# Tuning an antibody against an HPt domain

The target is an HPt domain-containing protein from Alphaproteobacteria: MAFEEYKAEISLLLSQISGDPGNAHEIQMRLHTLFGTMRAEGLPVPEDLKTLEAELEESFGPAAPKT

The starting antibody Fv, numbered sequentially along each chain, is: VH: EVQLVESGGGLVKPGGSLRLSCAASGFTVSDYWMSWVRQTPEKRLEWVATISDGGGETYFPDSVQGRFTISRDNAKNSLYLQMNSLRAEDTAVYYCARHYFLVPPLGFGSWGQGTTVTVSS VL: DIVMTQTPLSLSVTPGQPASISCKSSQSLVNSYGGAYLNWYLQKPGQSPQLLIYLVKIRKSGVPDRFSGSGSGTDFTLKISRVEAEDVGVYYCLQNTFYPYTFGGGTKVEIK

In silico complex, binder last:
Amino acid sequence: MAFEEYKAEISLLLSQISGDPGNAHEIQMRLHTLFGTMRAEGLPVPEDLKTLEAELEESFGPAAPKT
Amino acid sequence: EVQLVESGGGLVKPGGSLRLSCAASGFTVSDYWMSWVRQTPEKRLEWVATISDGGGETYFPDSVQGRFTISRDNAKNSLYLQMNSLRAEDTAVYYCARHYFLVPPLGFGSWGQGTTVTVSS
Amino acid sequence: DIVMTQTPLSLSVTPGQPASISCKSSQSLVNSYGGAYLNWYLQKPGQSPQLLIYLVKIRKSGVPDRFSGSGSGTDFTLKISRVEAEDVGVYYCLQNTFYPYTFGGGTKVEIK
């Protein structure tokens, strides 16, 4: 999967998080899963996107249990 | 660390031209959406130009459309604003800004120190 | 163009007290994908603007949790739960949902 396709999916999810406060945690979970998929495919996750994940976690709590 | 350093500001007569430069360090300019934002003497902030991370798309407000162009030089890791047919209303401090993430443009995350453009008779 | 109206134009706040800044848009900031790109900036004296909050409510890393953003549609609010001396400056909202991107007129926050 090309990195540009991941960027498009991230963009879509982010556009949804600010529009509906009731599903922000669900969208955060989908983003977390997407980053995991990128890592599983051997794609580097840029520092910007790691920062995004951390900022979402600070705002909404962890997407998944910490291990 | 991300740094943006603007240069090229100065005094110019109405109808004149100026080219602003923004030297970037700590990141690759072509990976990000980049913008110019200006602050008027009245302290109002105005968006001036945007270039997409691939450089294929550029955007301008009507107030500068057709007079300003935005470009970059990847070898120099630099962003440019070419300003033509300058008017008194273009007098401002011009900031180079990087959008916050490399996904669709989310706000202006990093700003330079600004360079002053004065358009006066 | 979408007009962003900030109120108040200025605030004078006793240290430790809360502050609230309103930003209203002339049209809904929600695009066809359901997103609103409403951002808050602080310009401290003698400095460039700094991003505080993006996507209405998400704090940038390093921004203290006493800052919070909220709102939807056309009405947005930045709150500072306890104003500190370092919070002095001019606050701006920005919508970048629709071209042309437009800023609010600014709210000056001072310590009294």
């Amino acid at each position: 999967m090309a990195f540009e396709e991941y960027k498009a999916e991230i963009s879509l999810l982010l556009s949804q998080i600010s529009g509906d406060p009731g599903n922000a945690h669900e969208i955060q979970m989908r983003l977390h899963t997407l980053f995991g998929t990128m890592r599983a495919e051997g794609l580097p996750v840029p520092e910007d996107l790691k920062t995004l994940e951390a900022e979402l976690e600070e705002s909404f709590g962890p997407a998944a249990p910490k291990t | 660390e991300v740094q943006l350093v603007e240069s090229g500001g100065g005094l110019v007569k109405p109808g004149g031209s100026l080219r602003l430069s923004c030297a970037a360090s700590g990141f690759t300019v072509s990976d990000y959406w980049m913008s110019w934002v200006r602050q008027t003497p009245e302290k109002r902030l105005e968006w001036v130009a945007t270039i997409s991370d691939g450089g294929g798309e550029t955007y301008f407000p009507d107030s500068v459309q057709g007079r300003f162009t935005i470009s970059r030089d990847n070898a120099k890791n630099s962003l440019y604003l070419q300003m033509n047919s300058l008017r008194a209303e273009d007098t401002a401090v011009y900031y180079c800004a990087r959008h916050y993430f490399l996904v669709p443009p989310l706000g202006f995350g990093s700003w330079g120190q600004g360079t002053t453009v004065t358009v006066s008779s | 163009d979408i007009v962003m109206t900030q109120t108040p134009l200025s605030l004078s706040v006793t240290p430790g007290q809360p502050a609230s800044i309103s930003c209203k848009s002339s049209q809904s900031l929600v695009n066809s994908y359901g997103g609103a790109y409403l951002n808050w900036y602080l310009q401290k004296p003698g400095q460039s603007p700094q991003l505080l909050i993006y996507l209405v409510k998400i704090r940038k890393s390093g921004v203290p949790d006493r800052f919070s953003g909220s709102g939807s549609g056309t009405d947005f609010t930045l709150k500072i739960s306890r104003v500190e001396a370092e919070d002095v400056g001019v606050y701006y909202c920005l919508q970048n949902t629709f071209y042309p991107y437009t800023f609010g007129g600014g709210t000056k926050v001072e310590i009294k």

Every structure and outcome here comes from a prediction, not a laboratory measurement.

## 1. What does light-chain S61G do?

S61, in CDR-L2, rests against target E55 and hydrogen-bonds to it through both backbone and side chain. With glycine here, predicted affinity is about the same, so the starting design remains the reference. The backbone bond survives, suggesting that the hydroxyl adds little.

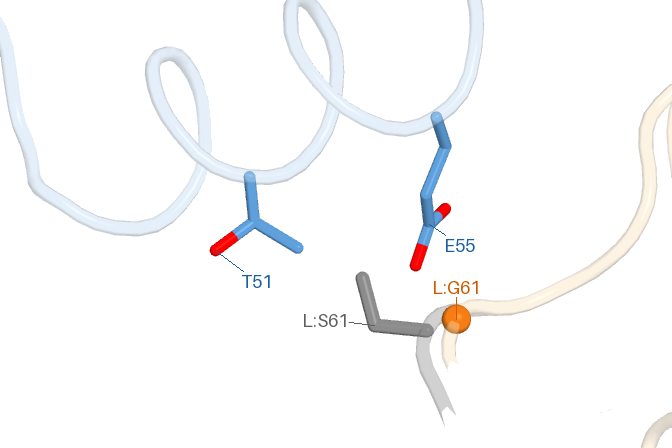
Light-chain S61G near target T51 and E55, with the old side chain gray, the new one orange and target residues blue. Only one of the repeated predictions is pictured each time, with dashes for its possible hydrogen bonds; the discussion ignores those that don't recur across predictions.

## 2. How does heavy-chain F101L fare?

F101, in CDR-H3, lies against target D48 and L52. Leucine is predicted to strengthen binding, and this mutant becomes the reference. L101 keeps both contacts and adds target T51, perhaps because a branched side chain fits this helical surface better than a flat ring.

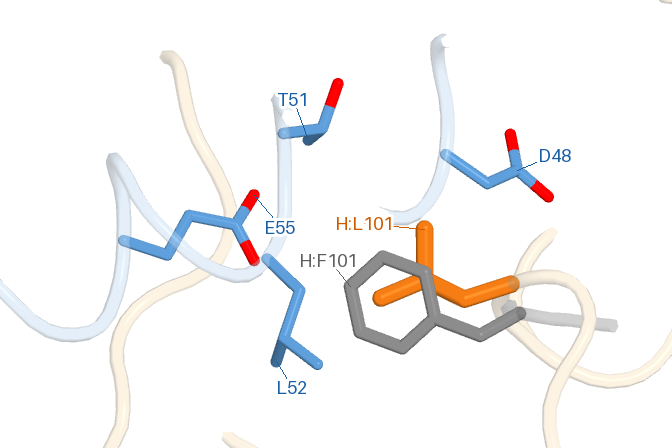
Heavy-chain F101L with target D48, T51, L52 and E55.

## 3. What about heavy-chain L102S?

Next along the loop, L102 touches target P46 and D48, while its backbone hydrogen-bonds to target K7 and D48. Predicted affinity decreases with serine, and the reference stands. S102 adds a side-chain hydrogen bond to D48, which apparently does not repay the lost packing and K7 bond in this setting.

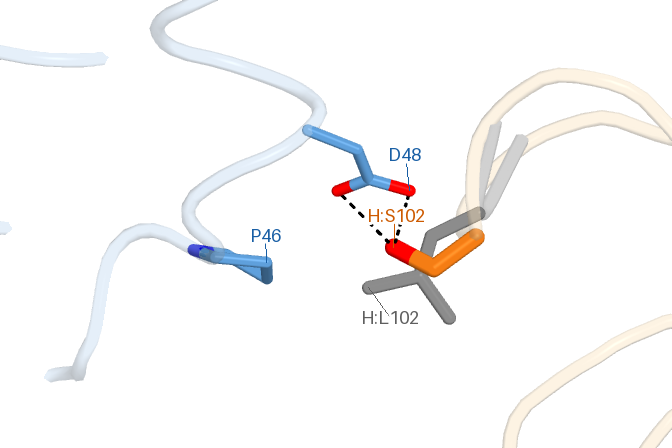
Heavy-chain L102S beside target P46 and D48.

## 4. What happens with heavy-chain D53N plus light-chain N31G and Y33L?

D53, in CDR-H2, forms a salt bridge with target K7 but sits near the like-charged target E4. In CDR-L1, N31 grazes target S15 and Y33 leans on target L12.

The combination is expected to hurt and is dropped. The mutant cannot be placed on the target with confidence, so no contacts explain the loss.

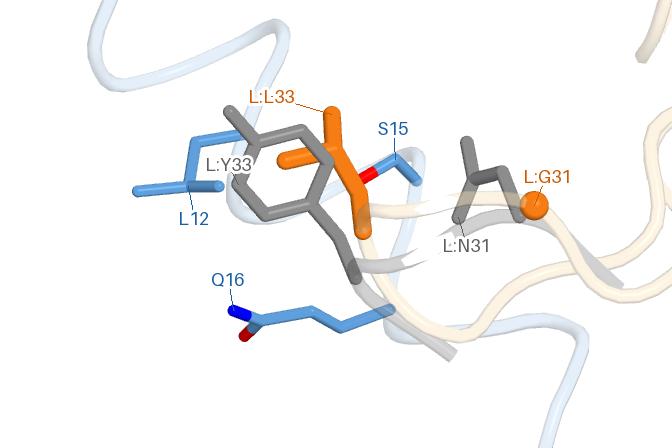
Light-chain Y33L and N31G, laid onto the reference pose, near target L12, S15 and Q16.

## 5. How do heavy-chain D53K and light-chain Y37N and Y54I combine?

This time the charge facing target K7 and E4 is reversed. Y37, in CDR-L1, covers target S15, while framework residue Y54 touches target L52 and hydrogen-bonds to target E55.

Predicted affinity decreases sharply, leaving the reference in place. Again no reliable pose emerges. Removing the aromatic rings or putting lysine beside K7 could each be costly.

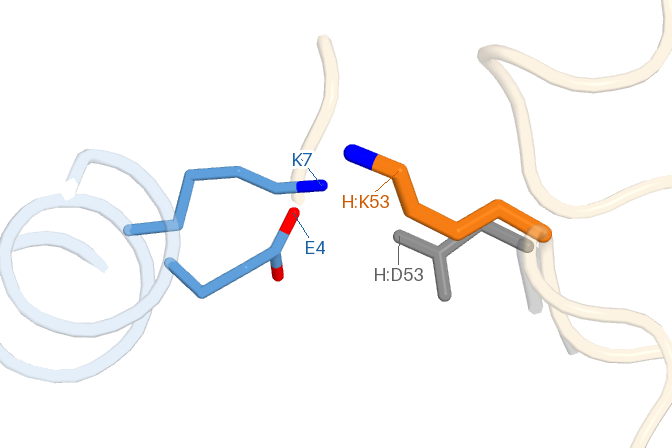
Heavy-chain D53K, laid onto the reference pose, near target E4 and K7.

## 6. What do heavy-chain L102S and L106P do with light-chain Y33N?

L102 contacts target K7, P46 and D48, and Y33 contacts target L12. L106, in CDR-H3, has no steady partner on the target. Together the mutations are predicted to strengthen binding, and all are carried into the new reference.

S102 hydrogen-bonds to D48, N33 skims target L12, S15 and Q16, and P106 makes no steady contact. Heavy-chain P104 gains a backbone bond to target S11 and heavy-chain P105 meets target L14, although heavy-chain D53 loses its salt bridge.

Since L102S alone is expected to hurt, its company evidently matters. Proline may reshape the loop, but its effect cannot be separated from that of Y33N.

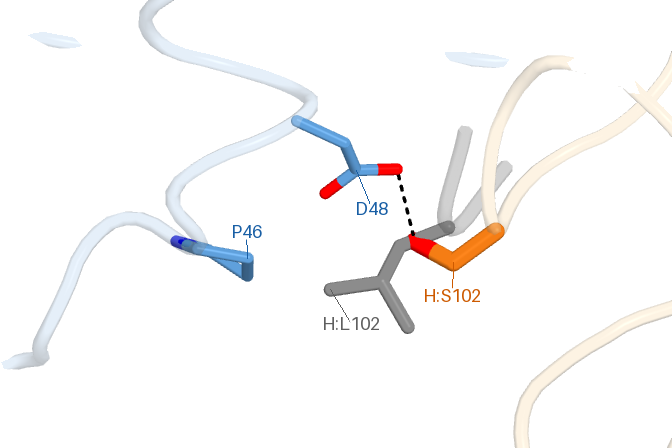
Heavy-chain L102S in this mutant, with target P46 and D48.

## 7. What comes of heavy-chain V103I with light-chain V30I and A36T?

V103, in CDR-H3, sits against target K7 and S11. In CDR-L1, V30 has no lasting target contact, and the A36 backbone bonds to target S18. This set is expected to hurt badly and is discarded.

I103 additionally reaches target I10 and L49, I30 stays clear, and T36 keeps the backbone bond. However, heavy-chain P104 and P105 lose their packing against target S11, L14 and S15. Extra bulk may displace the loop, though no single mutation can be blamed.

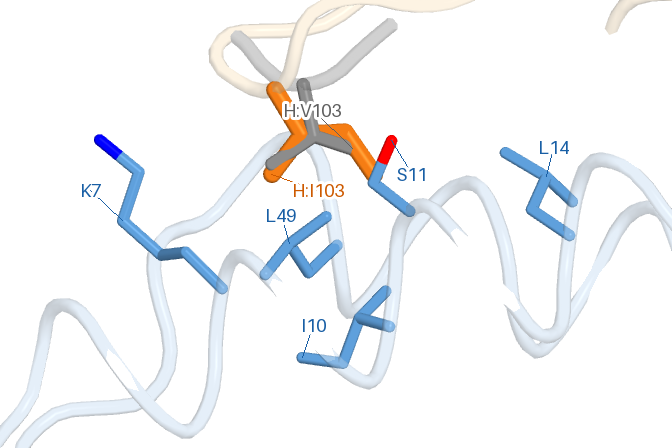
Heavy-chain V103I among target K7, I10, S11, L14 and L49.

## 8. And heavy-chain V103Y with light-chain K57Q and K60G?

An aromatic ring now replaces the valine touching target K7 and S11. In CDR-L2, K57 lies against target F60 and K60 brushes target E55. The mutant is predicted to weaken binding greatly, so the reference holds.

Y103 trades S11 for target L49. Q57 keeps F60 and adds target P21 and a bond to the target I17 backbone, while G60 remains marginal. Heavy-chain P105 and light-chain G35 both lose hold of target S15. Crowding at 103 is again plausible but unproven.

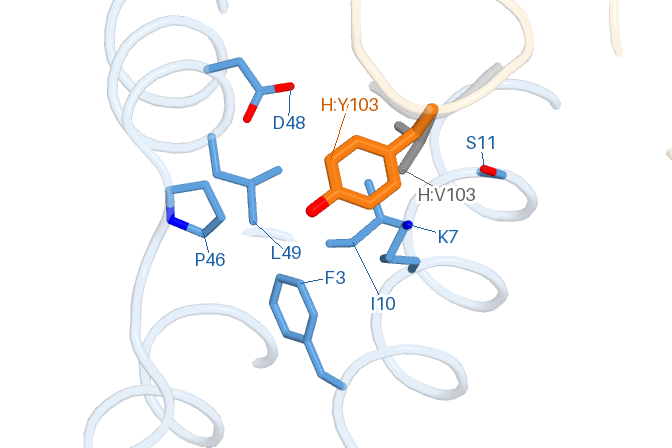
Heavy-chain V103Y with nearby target residues, including K7, I10, S11 and L49.

## 9. What does heavy-chain L101A change?

L101 nestles against target D48 and L52. With alanine, predicted affinity decreases steeply, and leucine stays. A101 hardly reaches either residue, and heavy-chain P105 slips off target L14 and S15. Taken with F101L, this suggests that the site needs substantial hydrophobic bulk of the right shape.

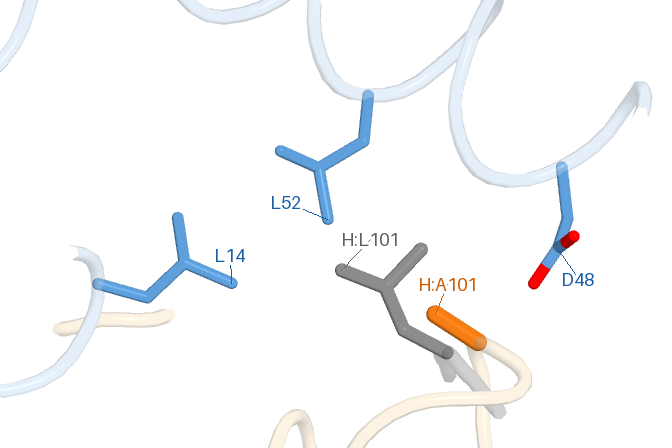
Heavy-chain L101A near target L14, D48 and L52.

## 10. How do light-chain Y54F, V56I and S61G fare together?

Y54 touches target L52 and E55, hydrogen-bonding to the latter. V56, in CDR-L2, meets target S18, and S61 contacts E55. The trio is predicted to weaken binding and is not kept.

F54 preserves the packing but loses the bond, I56 only grazes S18, and G61 retains just its backbone bond. Because S61G alone made little difference earlier, the missing tyrosine hydroxyl and the larger residue at 56 are likelier causes.

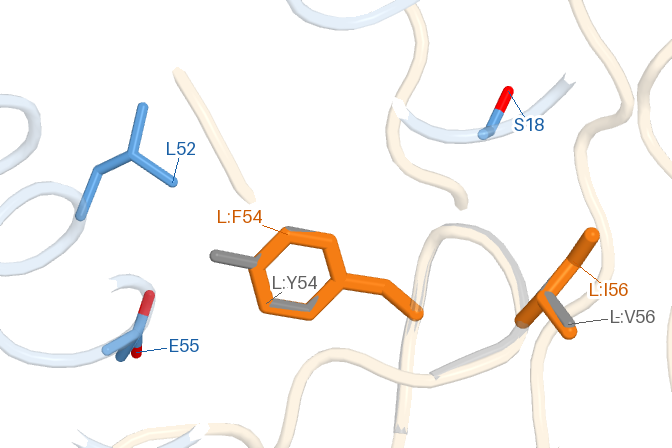
Light-chain Y54F and V56I with target S18, L52 and E55.

## 11. What about light-chain Y54W?

Here only the tyrosine contacting target L52 and E55 changes. Tryptophan is expected to hurt, so Y54 remains. W54 still bonds to E55 and touches L52, but its packing shifts from E55 to target L14. Heavy-chain P104 and P105 lose contacts with target S11 and S15, hinting that the larger ring disturbs CDR-H3.

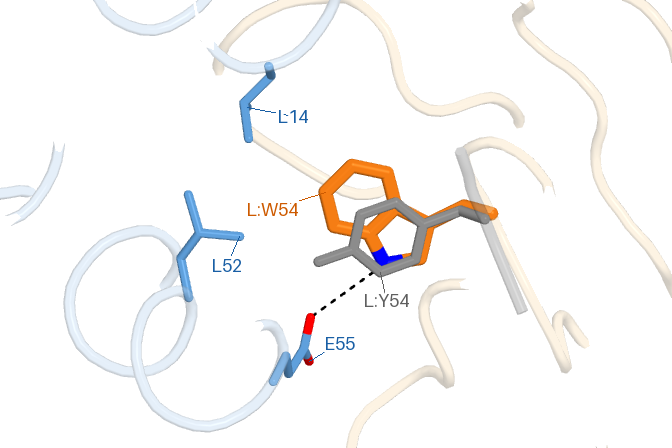
Light-chain Y54W beside target L14, L52 and E55.

## 12. What is the effect of light-chain R59N?

R59, in CDR-L2, hydrogen-bonds through its backbone to target S59. Asparagine leaves predicted affinity essentially unchanged, and the reference is retained. N59 only brushes target E55 and S59, so neither that bond nor the positive charge seems crucial.

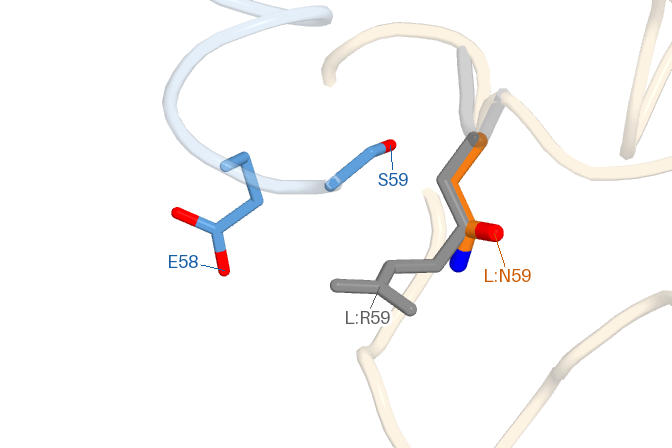
Light-chain R59N near target E58 and S59.

## 13. What does light-chain K57A do?

K57 rests its long, charged side chain against target F60. Predicted affinity increases with alanine, making this mutant the reference.

A57 still touches F60. Light-chain A36 and V56 shift from target S18 to target I17 and G19, respectively, and heavy-chain P106 reaches target L14. A small nonpolar group probably suits the phenyl ring and lets the neighboring loops settle.

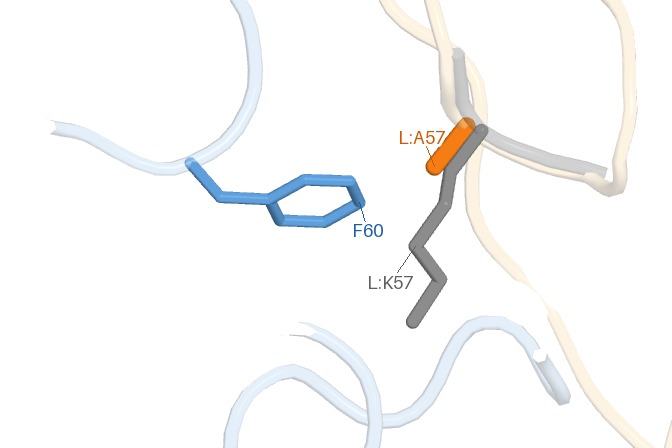
Light-chain K57A beside target F60.

## 14. How does heavy-chain P105I fare?

P105, in CDR-H3, sits against target L14. Isoleucine is predicted to weaken binding severely and is rejected. I105 touches both target S11 and L14, but heavy-chain P104 loses its backbone bond to S11 and heavy-chain P106 leaves L14. Proline's rigid ring likely holds its neighbors in position.

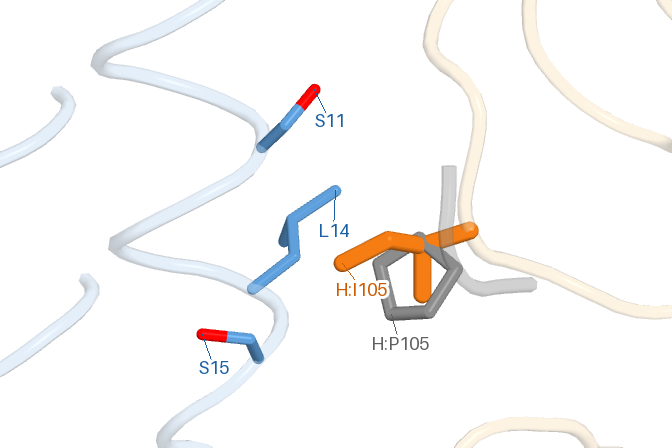
Heavy-chain P105I with target S11, L14 and S15.

## 15. What happens with heavy-chain Y100R?

Y100, in CDR-H3, lies against target E55 and hydrogen-bonds to it. Arginine is expected to hurt, so tyrosine stays. R100 forms a salt bridge with E55, but the ring's packing disappears and heavy-chain P105 and P106 leave target L14. The charge pair apparently cannot make up for the poorer fit.

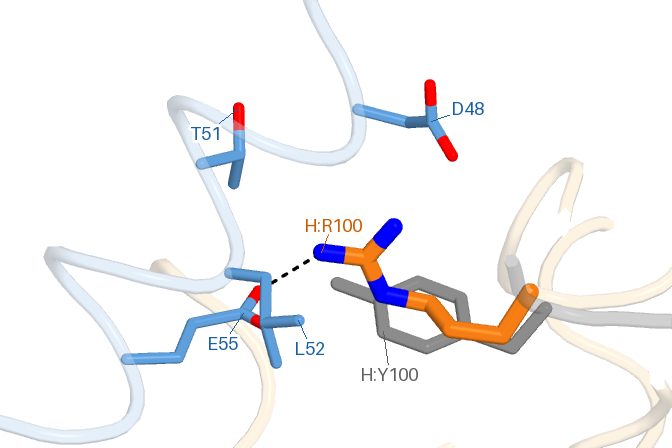
Heavy-chain Y100R near target D48, T51, L52 and E55.

## What does this target want from a binder?

The best design carries heavy-chain F101L, L102S and L106P with light-chain Y33N and K57A. It is predicted to bind far more strongly than the starting antibody, with moderate confidence in the modelled interface.

Its sequence is: VH: EVQLVESGGGLVKPGGSLRLSCAASGFTVSDYWMSWVRQTPEKRLEWVATISDGGGETYFPDSVQGRFTISRDNAKNSLYLQMNSLRAEDTAVYYCARHYLSVPPPGFGSWGQGTTVTVSS VL: DIVMTQTPLSLSVTPGQPASISCKSSQSLVNSNGGAYLNWYLQKPGQSPQLLIYLVAIRKSGVPDRFSGSGSGTDFTLKISRVEAEDVGVYYCLQNTFYPYTFGGGTKVEIK

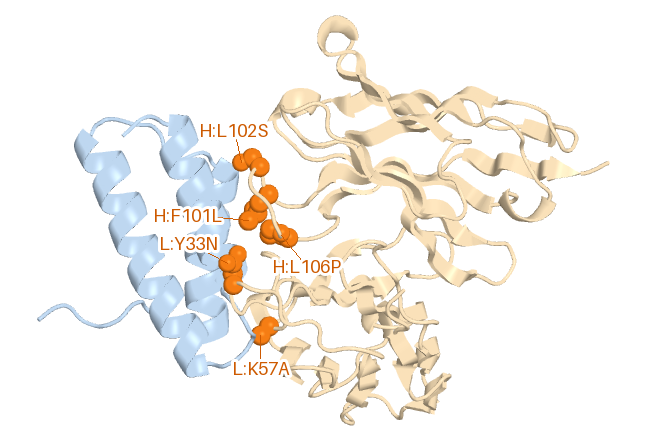
The final complex, with the target pale blue, the antibody pale orange and side chains that differ from the start as orange spheres.

The predictions favor a closely fitted CDR-H3. Heavy-chain L101 supplies branched hydrophobic bulk against target D48 and L52, while heavy-chain prolines 104 to 106 follow target S11 and L14. Heavy-chain S102 bonds to D48, but is favored only alongside the mutations that accompanied it.

Around target E55, the predictions prefer tyrosines at heavy-chain 100 and light-chain 54, which both pack and hydrogen-bond. Beside target F60, they prefer a small nonpolar residue at light-chain 57. CDR-L1 holds target S15 and I17 largely through hydrogen bonds, while light-chain 59 and 61 each tolerate the substitution tried.

The predictions argue against alanine at heavy-chain 101, replacing heavy-chain P105 with isoleucine, and tryptophan at light-chain 54. Enlarging heavy-chain V103 also looks risky, though it is tested only in combinations. A new contact or salt bridge tends not to pay when CDR-H3 loses its fit along target S11, L14 and S15.